# A nanobody against segregation and condensation protein B

The target is segregation and condensation protein B from *Bacillus licheniformis*.

Target sequence: MTLDIVNWKAIVEALLYAAGDEGLTKKQLLSVLEVDEAELLDIMLDVKETYEKEDRGIELVEYADTYMLSTKKEFAVYLKKLIEAPSKGLSQAALEVLAIVSYKQPITRAEVEEIRGVKSERILQSLVAKALLCEVGRADGPGRAILYGTTETFLEQFGLKTLEELPPLPENVEEDGVQEEADLFFENFNQTFEDLK

Starting nanobody, numbered sequentially along the chain: EVQLLESGGGLVQPGGSLRLSCAASGRTFGIILMAWFRQAPGKERELVSEIKLFGSTNYADSVKGRFTISRDNSKNTLYLQMNSLKPEDTAVYYCNALKPGSTYAERYWGQGTLVTVSS

A model of the two together, with the target as the first chain:
């Protein structure tokens, strides 16, 4: 029969690999694969089972309708041996968002986007799926936006005992431009980890 | 666990000043937000002021310009300087701390300190 013509598992693997830390939403997968929701569910369950085999080092993770590939925690001991910088395996965009949240938490997505000047929803979702960020509350007002903060996993990955180990921002830093503020958070964040080496 | 203990409440005349303190003890590292709330008799508890770990502050409109929140990291203590006090400021004032957990954030509350503003 023609059922084996399309290798859905290989296609999904290639898409998730290309998407990296941001992953792909259910909606994106439905659109790209041109399948219905029931077909997508079957495909993704099959992909998940493939990665559950003991000879695979990665796994399928799902959070807030987003799928991504992540390393299995049982291999953390080996992955730690590769880490010479705590930021290894994170995109520059992910590091920028982490820096902003670490200094400005609790903070909303809109506030992160105001500082960065670009959309950050998928990066925030990715960082939550990696357990580096979490929801720490809801903002007052219409919509009750999610407030984000860092986790204990963030502290462990970056070699911090406490958030207080991050250097404070200079007191006389001005809010002259949106991009300059984001660059300052990022530079201060990176300097902290350069000094810890 | 974080324990919060408020002090500095009392009776004061309109126009007077008080300084509230909240001593934090226990596992105090990782507190990302500290705040003062108040609850007047027969009213719901309301946010008065809050301060983030690295210093950003926010105030309720009713206290802007009269109240100043601050924290002393060396003493693990949160302060609220209350100036130009009005009878409407009469309430039990509560210290609050927000700490992220692995899945959910945790809020910790003090027992409260009473502030009475009257002639």
């Amino acid at each position: 029969m023609t059922l084996d013509i399309v290798n859905w598992k290989a296609i999904v693997e290639a898409l998730l690999y290309a998407a990296g830390d941001e992953g792909l939403t259910k909606k994106q997968l439905l659109s790209v694969l041109e399948v219905d929701e029931a077909e997508l569910l079957d495909i993704m369950l099959d992909v998940k089972e493939t990665y559950e085999k003991e000879d695979r080092g990665i796994e399928l993770v799902e959070y807030a309708d987003t799928y991504m590939l992540s390393t299995k925690k049982e291999f953390a001991v080996y992955l730690k041996k590769l880490i010479e910088a705590p930021s290894k395996g994170l995109s520059q965009a992910a590091l920028e968002v982490l820096a902003i949240v670490s200094y400005k938490q609790p903070i909303t997505r809109a506030e992160v986007e105001e500082i960065r000047g670009v959309k950050s929803e998928r990066i925030l979702q990715s960082l939550v799926a990696k357990a580096l960020l979490c929801e720490v509350g809801r903002a007052d007002g219409p919509g009750r936006a999610i407030l984000y903060g860092t986790t204990e996993t963030f502290l462990e990955q970056f070699g911090l005992k406490t958030l207080e180990e991050l250097p404070p921002l200079p007191e006389n830093v001005e809010e002259d431009g949106v991009q300059e503020e984001a660059d300052l958070f990022f530079e201060n964040f990176n300097q902290t980890f350069e000094d810890l080496k | 666990e974080v324990q919060l203990l408020e002090s500095g409440g009392g009776l004061v005349q309109p126009g007077g000043s008080l300084r509230l303190s909240c001593a934090a003890s226990g596992r105090t590292f990782g507190i990302i937000l500290m705040a003062w709330f108040r609850q007047a008799p027969g009213k719901e508890r309301e946010l008065v002021s809050e301060i983030k770990l690295f210093g950003s502050t926010n105030y309720a409109d009713s206290v802007k310009g009269r109240f100043t929140i601050s924290r002393d990291n060396s003493k693990n203590t949160l302060y609220l300087q209350m100036n130009s006090l009005k009878p409407e400021d009469t309430a039990v004032y509560y210290c609050n701390a927000l700490k992220p957990g692995s899945t959910y954030a945790e809020r910790y509350w003090g027992q409260g300190t009473l502030v009475t503003v009257s002639s």

None of these binders has been made or tested; all structures and binding effects are predictions.

## CDR3 and the target's T150 strand

If you try K99A+P100T in the binder, what do you expect for binding?

Result: A predicted improvement. Binder position 99 has no steady contact before or after. P100 rests against target V136, whereas T100 lies against target T150 and hydrogen-bonds to its backbone, which proline's side chain cannot do. The pose shifts, adding hydrogen bonds from binder N73 to target E164 and between the backbones of binder G101 and target E152. Removing proline may free the loop, though neither edit is tested alone. This candidate becomes the reference, the design that later edits build on and are compared with.

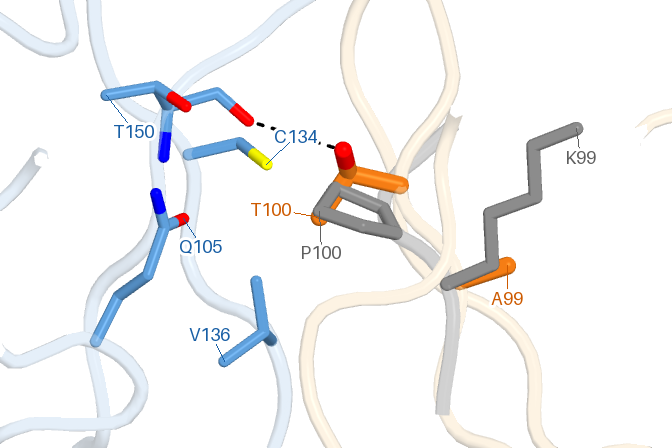
K99A+P100T near target V136 and T150, with old side chains gray, new ones orange and target residues blue. Each close-up shows one of several predicted models, with close polar atoms joined by dashes; the text follows the consensus of the predictions, so the two can differ.

## CDR2 beside target Y103 and K104

Could F54W+S102E cost the binder some of its grip?

Result: No, the predicted grip stays about the same. Binder F54 touches target Y103 and L166. The larger tryptophan also reaches target E164, P167 and P168 and hydrogen-bonds to the backbone of target S102, yet these extra contacts bring no evident gain. The binder's own position 102 only grazes the target with either side chain. The reference stands.

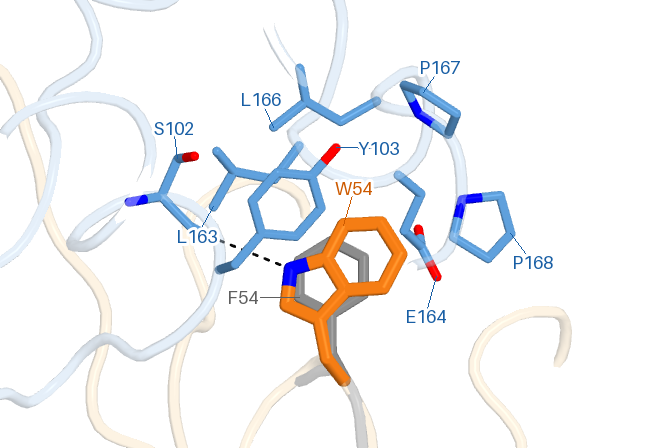
F54W among target S102, Y103, L166 and P168.

Does F54W+S56D+G101L+S102E improve binding, or is it a liability?

Result: It improves predicted binding. Binder S56 has no steady contact, but the negatively charged D56 forms a salt bridge with target K104, while W54 again spreads across the Y103 patch. The backbone bond to target E152 passes from binder position 101 to E102, despite the two glutamates' like charges. Binder F29 gains a backbone bond with target L163, and binder N73 loses its bond. Given the previous candidate, S56D, G101L or both probably make the difference, with the salt bridge a plausible reason. All four edits enter the reference.

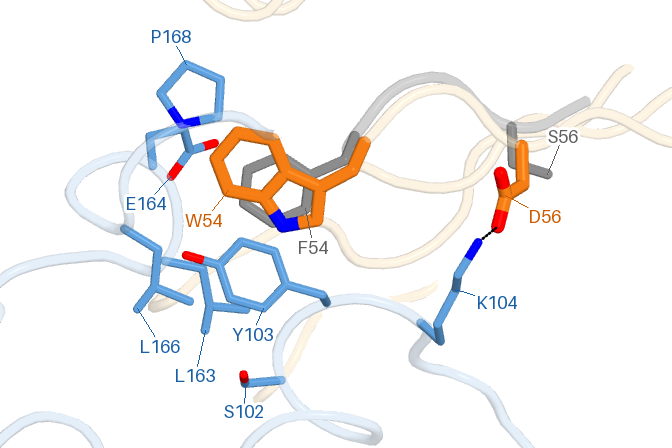
F54W and S56D beside target Y103, K104 and L166.

## The loops around target P106 and L163

Which word fits binding with F29L+K52G+T100E+Y104M: stronger or weaker?

Result: Much weaker, as predicted, and the binder cannot be placed reliably. In the reference, binder F29 lies against target E152 and L155, and binder K52 hydrogen-bonds to the backbone of target K104 and P106. Leucine removes the aromatic ring, and glycine removes the whole lysine side chain. Either loss could matter, as could the edits at the lightly touching binder positions 100 and 104. None is kept.

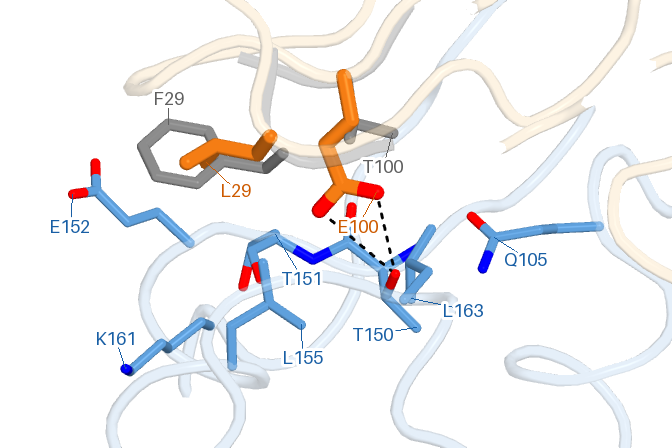
F29L and T100E near target T150, E152, L155 and L163.

Does the L98W+L101N candidate bind more tightly than the reference?

Result: No, it is predicted to bind far less tightly. Binder L98 touches target P106, and tryptophan extends that contact to V136, G137 and L147. Meanwhile, binder I32 loses target V136, so the bulky ring may be displacing a useful neighbor. Binder position 101 only brushes target E152 either way. Both edits are dropped.

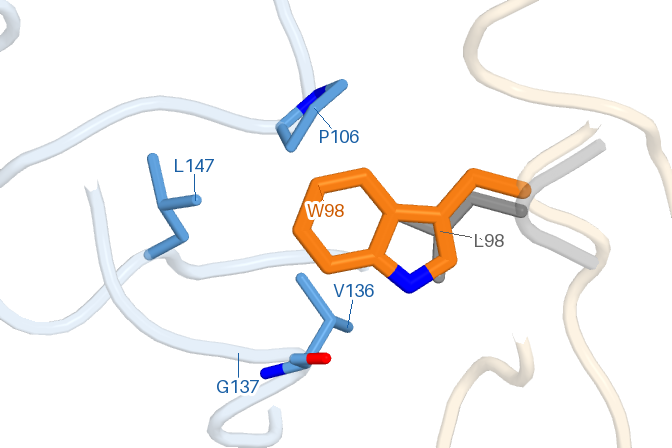
L98W with target P106, V136, G137 and L147.

What would you anticipate for binding from G30L+A105V?

Result: A steep predicted decline, with no dependable pose. In the reference, binder G30 skims target L163 and E164, and binder A105 sits against target V136. Both edits enlarge very small residues, so crowding is a reasonable guess, as is the loss of glycine's flexibility. The reference is unchanged.

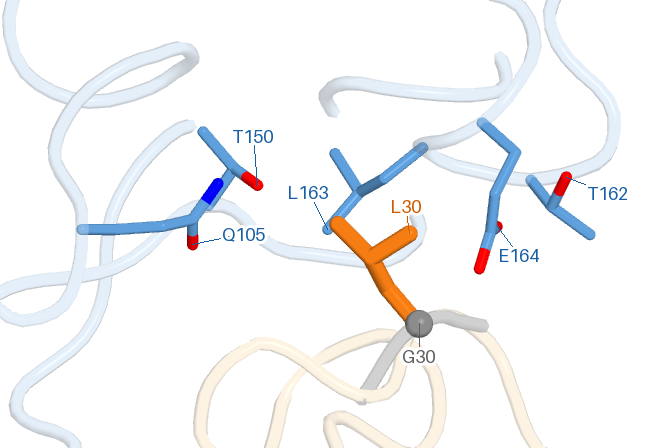
G30L, laid onto the reference pose, near target L163 and E164.

Might K52R+L98N loosen the binder's hold?

Result: Yes, the modelled hold loosens greatly. Binder R52 keeps lysine's bonds to the backbone of target K104 and P106 but loses contact with Q105. Binder N98 trades leucine's nonpolar contact with target P106 for a hydrogen bond to the V136 backbone. Elsewhere, binder F29 loses target L155 and its bond to L163. New polar contacts from binder R27, W54 and N73, including a salt bridge from R27 to target E152, apparently fail to compensate. Neither edit is kept.

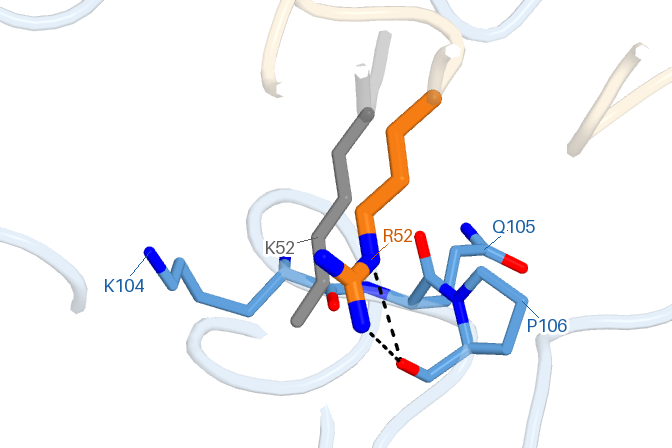
K52R beside target K104, Q105 and P106.

Is F29Y+I32T+T103I+Y104A an aid to binding or a liability?

Result: A serious predicted liability. With an added hydroxyl, binder Y29 gives up phenylalanine's contacts with target E152, L155 and L163 and merely brushes T162. The smaller, polar binder T32 keeps target Q105 but loses P106 and V136. Binder positions 103 and 104 lose only a faint touch on target C134. Lost nonpolar packing in CDR1 thus seems the likeliest cause, and the reference stays.

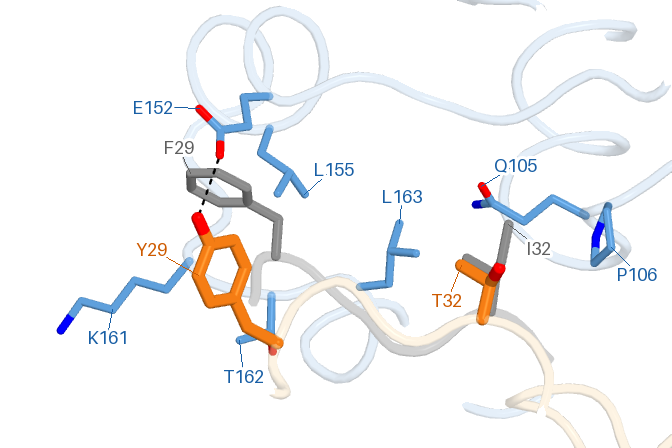
F29Y and I32T near target Q105, P106, L155 and T162.

Should binding be stronger or weaker with L98G+T103L?

Result: Far weaker in the prediction, which yields no trustworthy pose. Glycine removes the binder side chain that meets target P106 and may also loosen the base of CDR3. Binder T103 only grazes target C134, so suspicion falls mainly on position 98, without proof. Both edits are discarded.

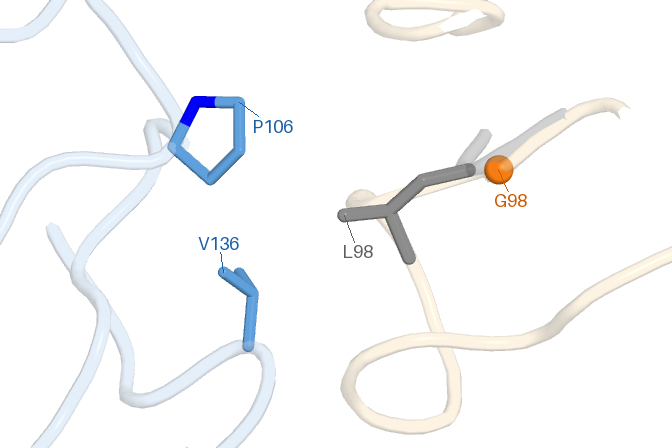
L98G beside target P106 and V136.

## Polar contacts at target K104 and E152

Does K52I+E102Y make for tighter binding than the reference has?

Result: No, computed binding is much weaker, and no pose is convincing. Isoleucine lacks the amino group with which binder K52 bonds to the target backbone. Tyrosine at binder position 102 removes a like charge beside target E152, but adds bulk where E102 already makes close contact. The two effects cannot be separated, and neither edit carries forward.

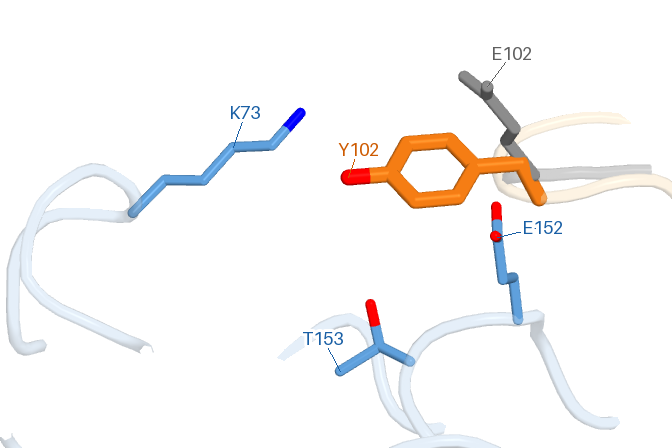
E102Y, laid onto the reference pose, near target K73, E152 and T153.

If you try K52I+A105I, what outcome do you anticipate?

Result: A large decline in predicted binding, again without a reliable pose. Binder position 52 can no longer make its side-chain hydrogen bonds, and isoleucine may be too large where binder A105 meets target V136. K52I is shared with the previous candidate, which casts suspicion on it, but enlarging A105 also features in an earlier decline. The reference remains.

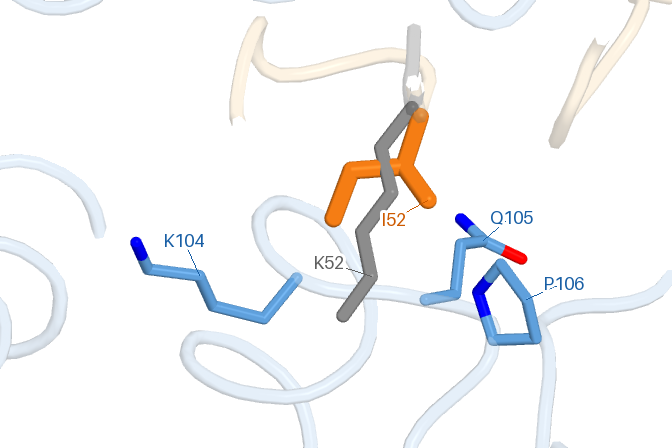
K52I, laid onto the reference pose, beside target K104, Q105 and P106.

Could D56F+T100M weaken the binder's grip on the target?

Result: Yes, the expected grip loosens sharply, and the binder's placement becomes uncertain. Uncharged phenylalanine cannot reproduce the salt bridge from binder D56 to target K104. Methionine puts a longer side chain where binder T100 now just skims target T150 and L163. The lost charge pair is a plausible cause, though either edit could be responsible. Both are dropped.

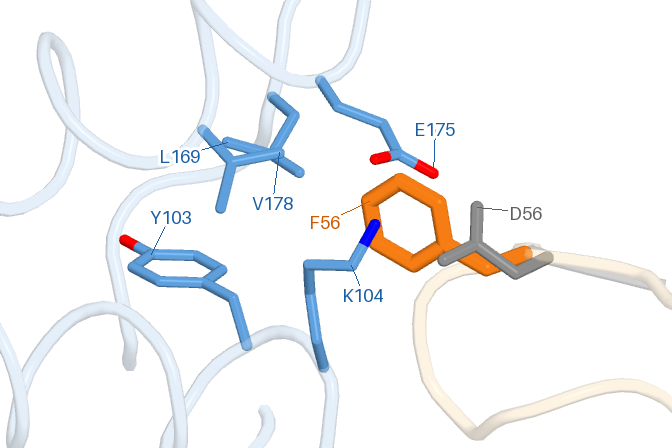
D56F near target Y103 and K104.

## Packing against target Y103 and V136

Does W54F+Y104G help binding or hinder it?

Result: It helps predicted binding. Restored binder F54 keeps target Y103, L166 and P168 while giving up E164 and P167. Binder G104 loses tyrosine's faint touch on target C134, and binder K52 gains packing against target K104. These contacts do not clearly explain the gain, although glycine might let CDR3 settle more easily. Both edits join the reference.

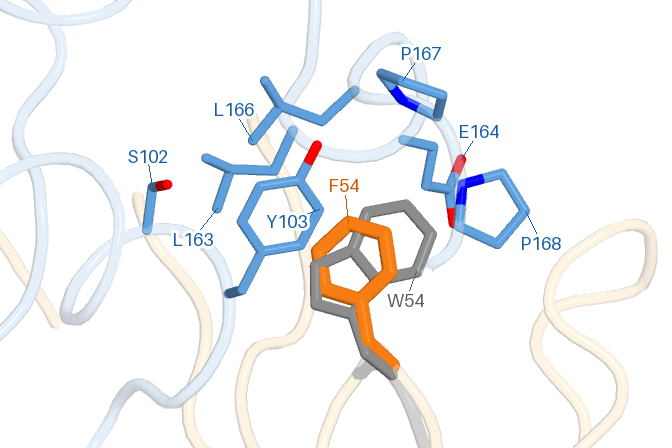
W54F among target Y103, E164, L166 and P168.

Which would you pick for binding with I32V+F54H+D56T+L98R: stronger or weaker?

Result: Much weaker, by prediction, with no credible pose. Valine shortens binder I32 where it meets target Q105, P106 and V136. Histidine offers a more polar ring to the target's Y103 patch, and threonine forfeits the salt bridge to K104. Arginine puts a charge where binder L98 meets nonpolar target P106 and V136. Any of these could hurt, and none is retained.

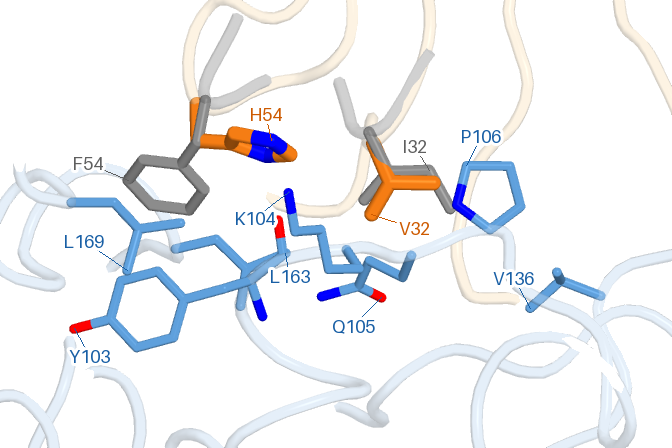
F54H and I32V near target Y103, Q105, P106 and V136.

Does the I32V+L33Q+L53R+L98I candidate hold the target more tightly than the reference does?

Result: No, its modelled hold is far looser, and its pose is unresolved. Binder I32, L33 and L98 all touch target P106, and the edits shorten the first, make the second polar and change the branching of the third. Binder L53 lies against target L163 and E164. Arginine could in principle pair with that glutamate, but no net benefit appears. Disturbed packing around P106 is a likely explanation, and the edits are set aside.

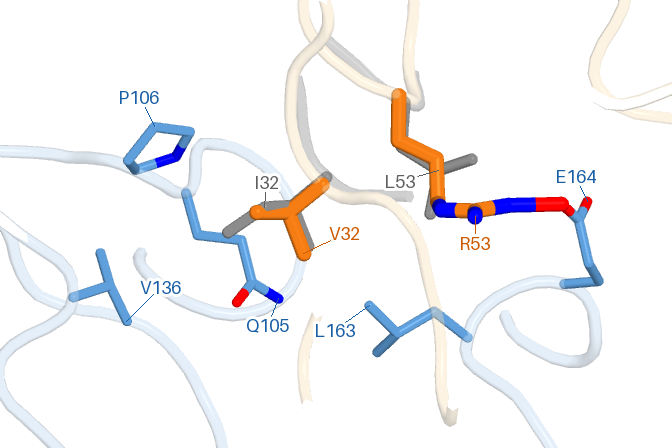
I32V and L53R near target P106, V136, L163 and E164.

## The whole interface

The best design carries S56D+K99A+P100T+G101L+S102E+Y104G and is predicted to bind far better than the starting nanobody, with a confidently modelled interface.

Its sequence: EVQLLESGGGLVQPGGSLRLSCAASGRTFGIILMAWFRQAPGKERELVSEIKLFGDTNYADSVKGRFTISRDNSKNTLYLQMNSLKPEDTAVYYCNALATLETGAERYWGQGTLVTVSS

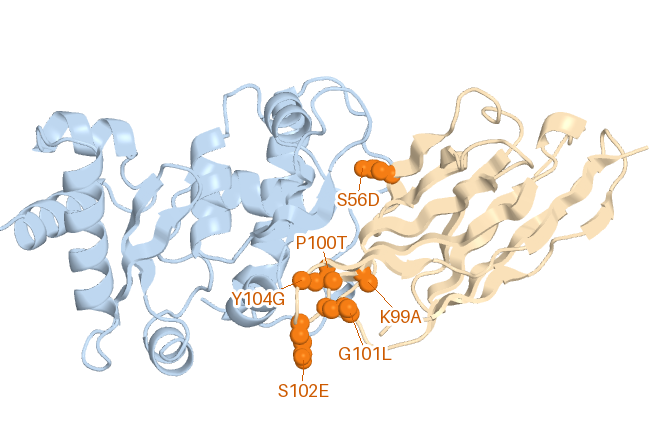
The final complex, with the target pale blue, the binder pale orange and side chains that differ from the start shown as orange spheres.

What does this target want from a binder? The predictions favor a nonpolar cluster of binder I32, L33, L98 and the small A105 around target P106 and V136. They favor phenylalanine at binder position 29 against target E152 and L155, leucine at 53 against target L163 and E164, and an aromatic ring at 54 against target Y103, L166 and P168, where phenylalanine suffices. The favored polar anchors are binder K52, bonding to the backbone of target K104 and P106, and binder D56, pairing with the charge of target K104. In CDR3, binder E102 is tolerated against target E152, and tyrosine at binder position 104 is dispensable.

The predictions disfavor candidates that replace binder K52, remove the charge of D56, add polarity to F29 or the nonpolar cluster, reshape L98, or enlarge G30 and A105. Because the edits come in groups, each of these preferences is an inference. Extra contacts alone do not ensure better predicted binding, especially when existing packing is lost along the way.